The site on this minor tail protein poses two chemical problems at once. A strand offers backbone groups that need hydrogen-bond partners, while the surface beside it is largely nonpolar and must be covered by side chains of matching shape. All structures and binding effects described here are computer predictions, not measurements.

Target: MAIQVPQTRQSLADAWKALGNWFGCATGAPGTSQTPSNESTGGGYARAQTVWTSGSGGNVTGSAVSIAVPASTVTHAIMASAASVGAANMIDNCAVTQAIFSTPGNVVLTPTLGIA

Starting nanobody: EVQLVESGGGLVQPGGSLRLSCAASGFTISDYFMSWVRQAPGKGLEWIGRIYNFGHTNYNPSLKSLVTISRDNSKNTLYLQMNSLRAEDTATYYCARYSGLGLIIDLNGLPGFAYWGQGTTVTVSS

Predicted starting complex, target first:
Amino acid sequence: MAIQVPQTRQSLADAWKALGNWFGCATGAPGTSQTPSNESTGGGYARAQTVWTSGSGGNVTGSAVSIAVPASTVTHAIMASAASVGAANMIDNCAVTQAIFSTPGNVVLTPTLGIA
Amino acid sequence: EVQLVESGGGLVQPGGSLRLSCAASGFTISDYFMSWVRQAPGKGLEWIGRIYNFGHTNYNPSLKSLVTISRDNSKNTLYLQMNSLRAEDTATYYCARYSGLGLIIDLNGLPGFAYWGQGTTVTVSS
């Protein structure tokens, strides 16, 4: 189902961005509960905050964020309402292009929210 | 079956213009986010820009003045207009469709695309 009115799409996108701006990484599917599975740990890993910029017609863009990750394979990213890892604060997640780290490194995540 | 087919590549002279096409089948392009990406010989992938399901565009800042992404929903076709071409724009150009709607995250500048086209080659040479 598509929302026909662009202003309504944007209001919903703006409500979605208000849920949080913290982003993290996972080494497998984080799942569907508010507490993510497989989130990265160790190696200086911490979630990072994007800065959201509202667009129009249902679009919100986020600034690039750099996240330290341990030696691991990053397969997913996590959007959360707070910095605390292990808490019930995941808003959503999605698959990303796989990044393989034989030693600790950094990934740069650039998020976008869209309402259709 | 989802398919993306790029066309319109070829040899152009420096300063010239070219419009690339990406014909989509198996899905409706206005229901998804899509991108153009290029790869110069011996180089990594470079993101050019994105068109959102609602029609807005966002561009790589270094390319923004040279390119325009558009689409024709009635032909289910995405376009890349390129102007003032230079030798450094020689590359294989790909269109790609993102895997989902809603939350989309690019990792190290690489979109999480579910489907890629075969590419069309542009050579800028005098």

Residues are numbered sequentially along each chain, not by an antibody scheme. The binder's CDR3 runs along the target strand, pairing the backbones of its G102, I104, D106 and N108 with target G114, T112, T110 and V108. Between them, binder L103, I105 and L107 reach onto the nonpolar surface.

## Step 1: R50->Y

The R50->Y mutant is predicted to be affinity-reducing. Binder R50, in CDR2, only grazes target T112, yet with tyrosine there the complex cannot be modelled reliably. So light a contact does not explain the loss. Arginine stays.

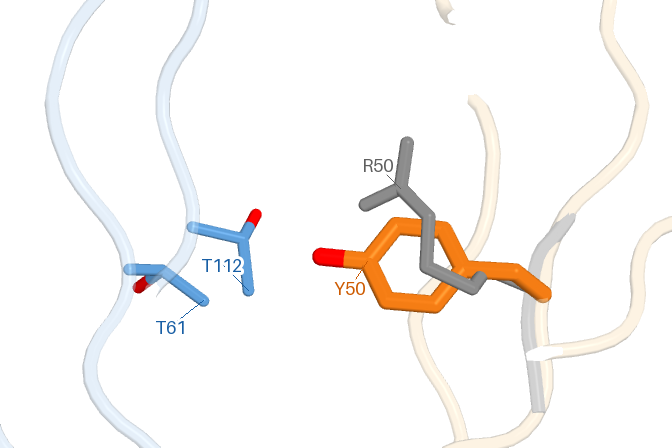
R50->Y overlaid on the earlier pose, with the old side chain gray, the new one orange and target T61 and T112 blue. Only one of the repeated predictions is pictured each time, with dashes for its possible hydrogen bonds; the discussion ignores those that don't recur across predictions.

## Step 2: F54->N + F113->L

When F54->N + F113->L is applied, contact with the target should strengthen. In CDR2, F54 rests against target N59, whereas N54 hydrogen-bonds to the backbone and side chain of target S56. In CDR3, F113 has no lasting partner, but the new leucine packs against target A95. Binder N53 also gains a hydrogen bond to target N59. Neither mutation can be credited alone, and both are carried forward.

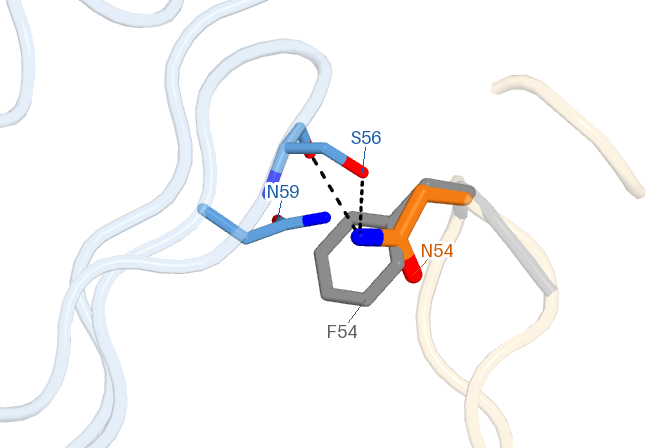
F54->N beside target S56 and N59, with the old binder overlaid on the new pose.

## Step 3: L107->F

Against the best design so far, the L107->F variant ranks far lower for predicted binding. This CDR3 leucine sits among target V74, V96, A99, V107 and L109, and the mutant finds no dependable binding mode. Phenylalanine is also hydrophobic, so its larger, rigid ring is the likely difficulty. Leucine stays.

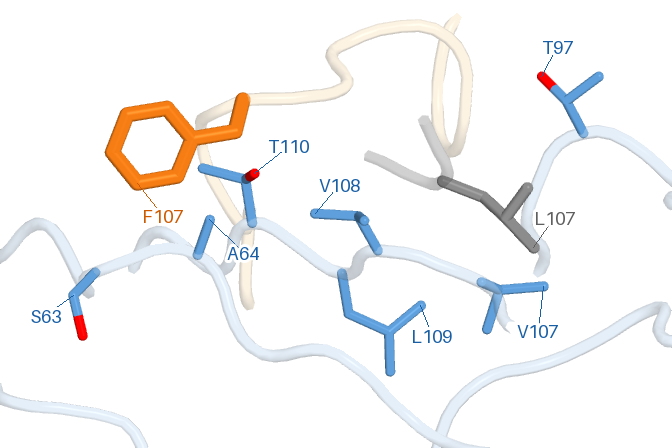
L107->F overlaid on the earlier pose, near target T97, V107 and L109.

## Step 4: G102->I

Swapping in G102->I is expected to leave a much weaker binder. The glycine pairs its backbone with target G114, and with isoleucine the binder's placement becomes uncertain. A branched side chain probably obstructs this close approach, so glycine remains.

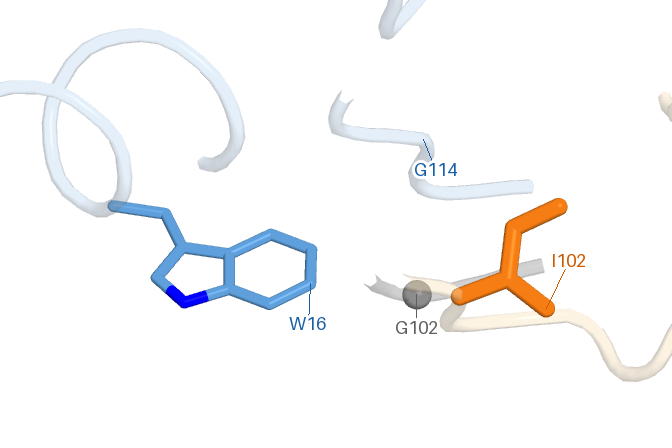
G102->I with target W16 and G114.

## Step 5: R50->H

The prediction classes R50->H as strongly affinity-reducing. Arginine here only brushes target T110, but the histidine variant has no convincing fit and is dropped. Both ring-shaped replacements fare worse, which suggests that arginine's reach or charge matters in a way the contacts do not show.

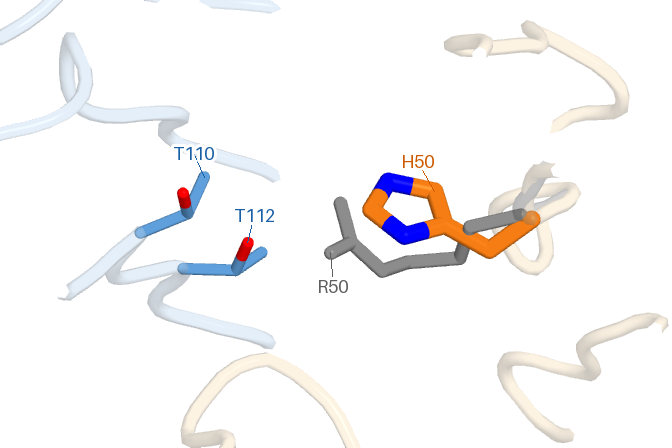
R50->H overlaid on the earlier pose, near target T110 and T112.

## Step 6: L103->N

With L103->N, binding should weaken sharply. Binder L103 lies against target W16, M79, D92, N93 and L113, and no reliable complex emerges with asparagine. An amide is costly to bury and probably covers the nonpolar part of this patch poorly. Leucine is retained.

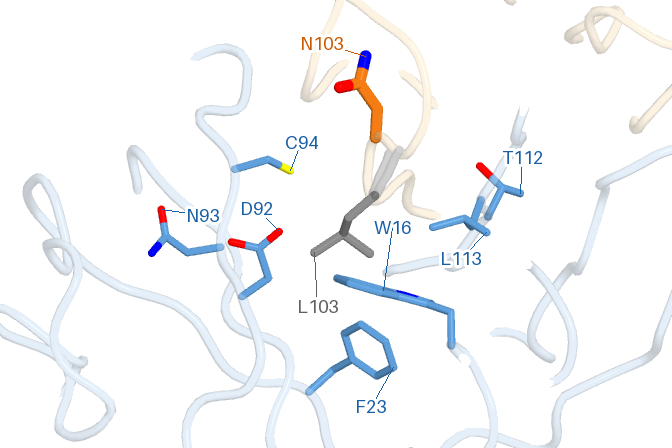
L103->N among target W16, F23, D92, N93 and L113.

## Step 7: P111->T

The P111->T variant falls far below the best design so far in computed binding. The backbone of this CDR3 proline hydrogen-bonds to target T97, while the mutant cannot be placed with confidence. Threonine has the same carbonyl to offer, so the loss may lie in the ring's restraint of the loop. Proline stays.

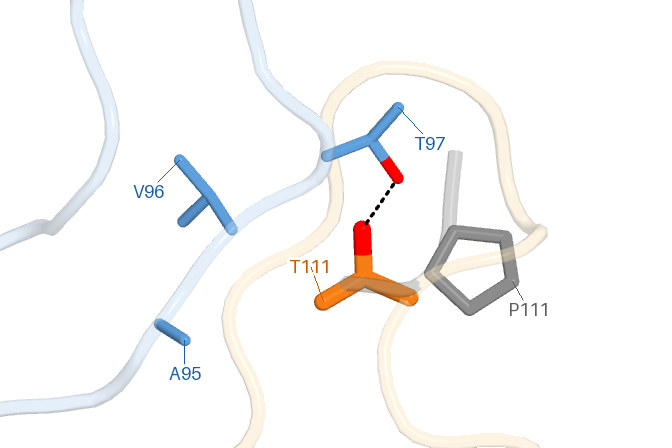
P111->T beside target A95, V96 and T97.

## Step 8: Y52->R

Introducing Y52->R is predicted to give a weaker binder. The CDR2 tyrosine leans on target T61 and T112. Arginine instead packs against and hydrogen-bonds to target N59, while binder N53 loses its own bond there and binder L101 leaves target G114 and A116. The new bond apparently does not repay these losses, and the mutation is discarded.

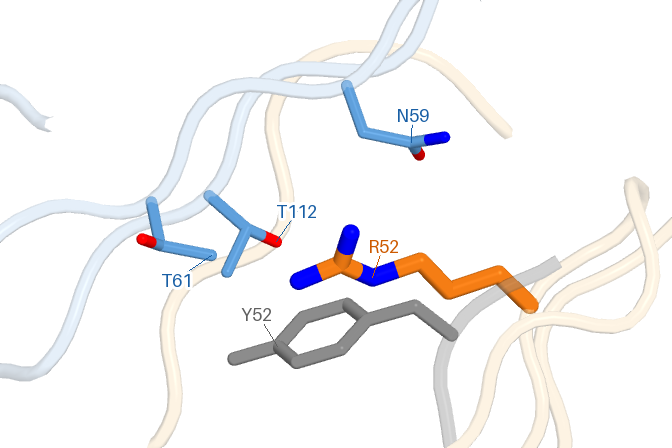
Y52->R with target N59, T61 and T112.

## Step 9: D106->N

D106->N is modelled as strongly affinity-reducing. Binder D106 pairs with target T110 backbone to backbone, which asparagine could also do, yet the variant has no trustworthy bound structure. The charge may help organize CDR3, though the contacts do not establish this. Aspartate remains.

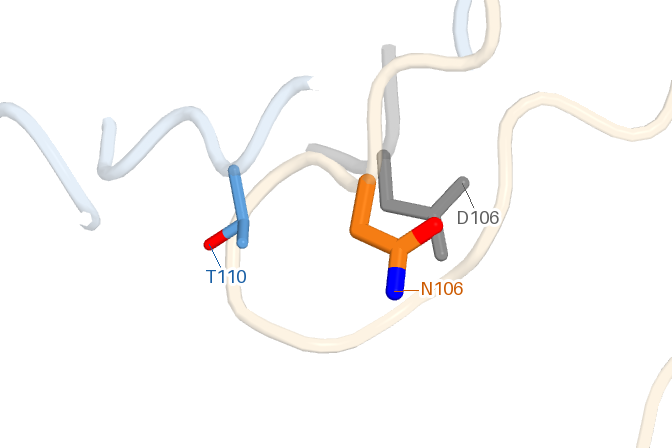
D106->N next to target T110.

## Step 10: L101->R

When L101->R is applied, binding should strengthen. The CDR3 leucine packs against target G114 and A116, whereas arginine merely skims G114. Elsewhere, binder F33 gains contact with target G114 and binder Y52 with target N59, while binder L107 loses some packing. These mixed shifts do not clearly explain the gain. R101 joins the best design so far.

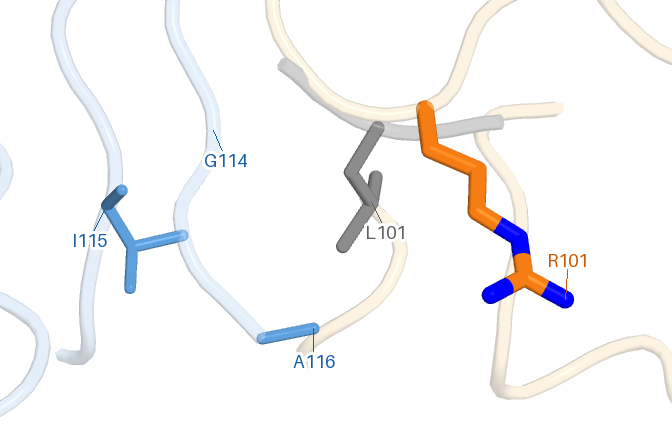
L101->R near target G114, I115 and A116.

## Step 11: F33->Y

Compared with the best design so far, F33->Y ranks much lower for predicted binding. In CDR1, F33 covers target T112 and G114. Tyrosine still touches T112 and hydrogen-bonds to target N59 and the G114 backbone, but binder G112 loses its backbone pairing with target T97. Accommodating the hydroxyl may cost more than its bonds return. Phenylalanine is kept.

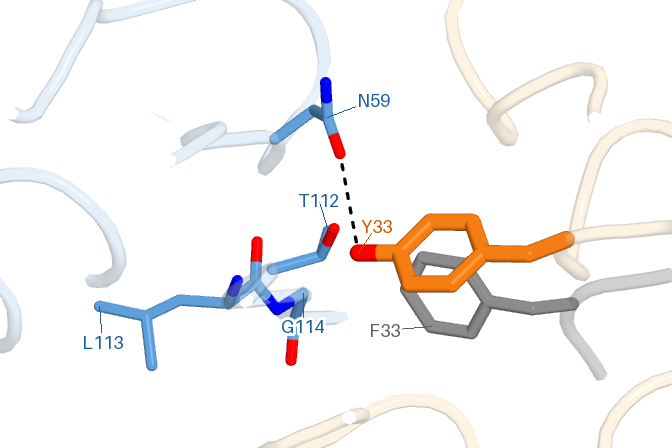
F33->Y with target N59, T112 and G114.

## Step 12: L113->I

Swapping in L113->I should leave the nanobody a weaker binder. Its L113 rests on target A95 and V96. Isoleucine gives up that packing and bonds through its backbone to target T97, which binder G112 releases. Branching nearer the backbone may shift this part of the loop. Leucine stays.

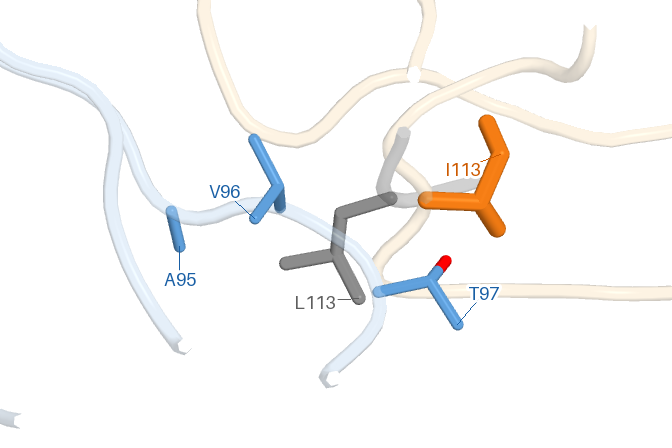
Binder L113->I beside target A95, V96 and T97.

## Step 13: R101->K

The R101->K mutant is predicted to reduce affinity greatly. Arginine's faint contact with target G114 gives way to no persistent contact, and binder L113 loses target V96. Positive charge alone seems insufficient, but these small changes do not account for so large a drop. Arginine is retained.

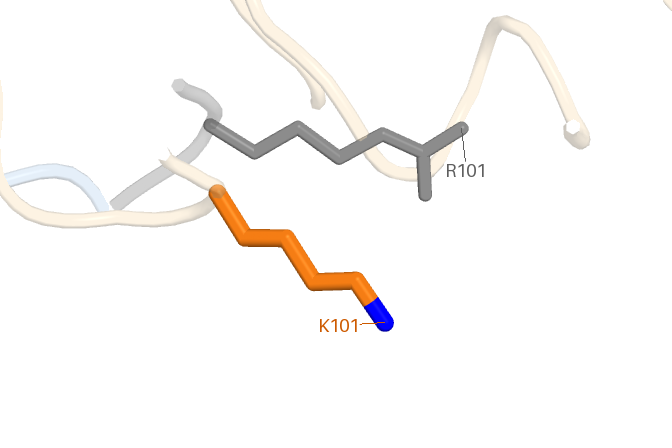
R101->K, with no target residue close enough to be drawn.

## Step 14: F33->L + N53->W

With F33->L + N53->W, the hold on the target should weaken. Leucine keeps phenylalanine's contact with target T112 but not G114. In CDR2, tryptophan packs against target N59 and G114, which asparagine only brushes, while binder N54 loses its bond to the target S56 backbone. Either mutation could be responsible, and neither is kept.

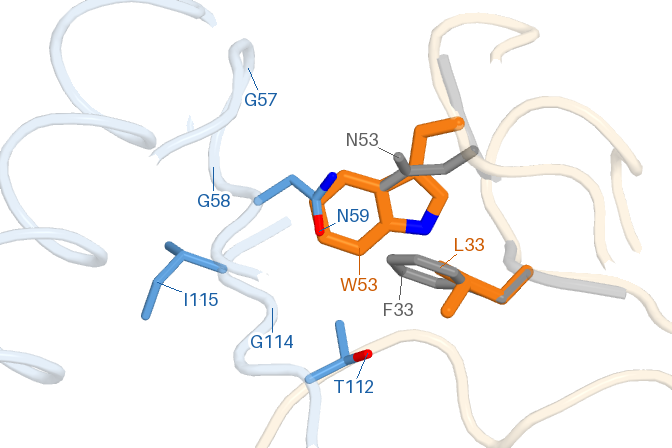
F33->L + N53->W near target N59, T112 and G114, with the old binder overlaid on the new pose.

## Step 15: Y52->T

Against the best design so far, Y52->T ranks higher for predicted binding. Tyrosine spans target N59, T61 and T112, whereas threonine hardly reaches N59. However, binder R50 now hydrogen-bonds to target T112, and binder N53 to the target G114 backbone. A small residue may give these neighbours room that tyrosine and arginine do not. Threonine is carried forward.

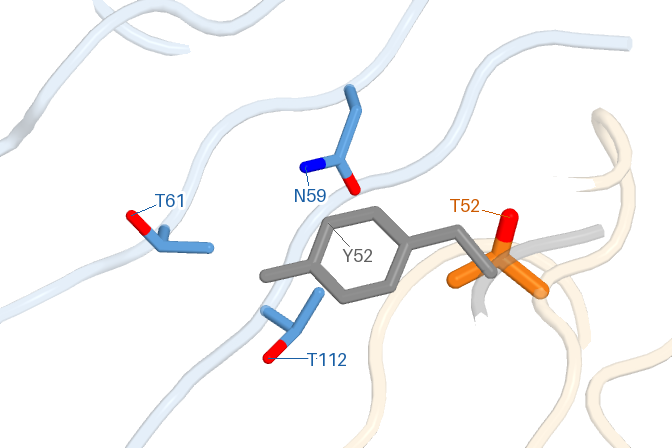
Y52->T with target N59, T61 and T112.

## Step 16: L107->I

Introducing L107->I is expected to give a weaker binder. Isoleucine keeps leucine's contacts with target V96, V107 and L109 but misses A99, and binder N53 loses its hold on target G114 and A116. Together with the phenylalanine result, this suggests that the patch selects for shape as well as hydrophobicity. Leucine remains.

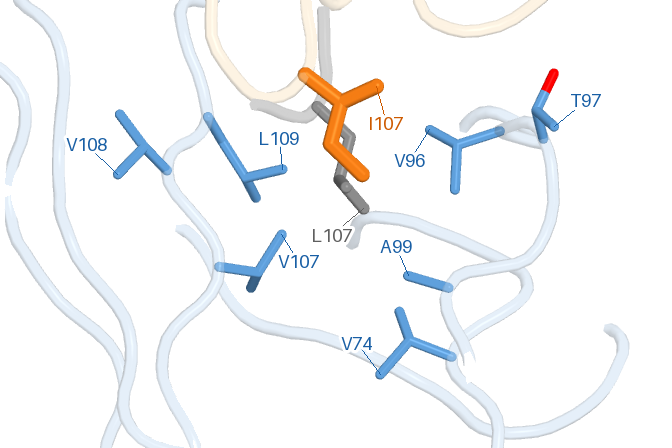
L107->I among target V74, V96, A99, V107 and L109.

## What the target asks of a binder

The best design overall carries F54->N + F113->L + L101->R + Y52->T. It ranks far above the start in predicted binding, and its interface is modelled with confidence.

Final sequence: EVQLVESGGGLVQPGGSLRLSCAASGFTISDYFMSWVRQAPGKGLEWIGRITNNGHTNYNPSLKSLVTISRDNSKNTLYLQMNSLRAEDTATYYCARYSGRGLIIDLNGLPGLAYWGQGTTVTVSS

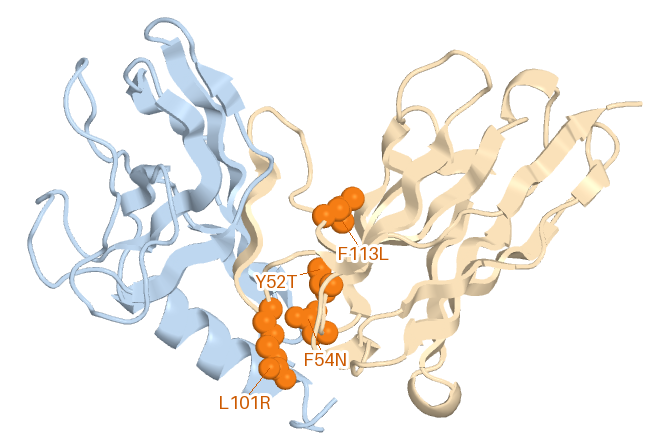
The final complex, with the target pale blue, the binder pale orange and side chains that differ from the start as orange spheres.

The predictions favor a CDR3 that pairs with the target backbone from V108 to G114 and lays aliphatic side chains, binder L103, I105 and L107, on the adjoining nonpolar surface. The roles of binder I104, I105 and N108 rest on contacts alone, since none is varied. In the same loop, the predictions prefer arginine at 101, glycine at 102, aspartate at 106, proline at 111 and leucine over isoleucine at 113.

Outside CDR3, they favor binder F33 against target T112 and G114, arginine at binder position 50 and a small threonine at 52. The polar binder residues N53 and N54 bond to target backbone, though neither is tested alone.

The changes to avoid in the binder are bulk at 102, polarity at 103, a ring at 50 or 107, and a hydroxyl on the ring at 33. Even conservative swaps can lower predicted binding here, and a new hydrogen bond must be weighed against the contacts lost around it.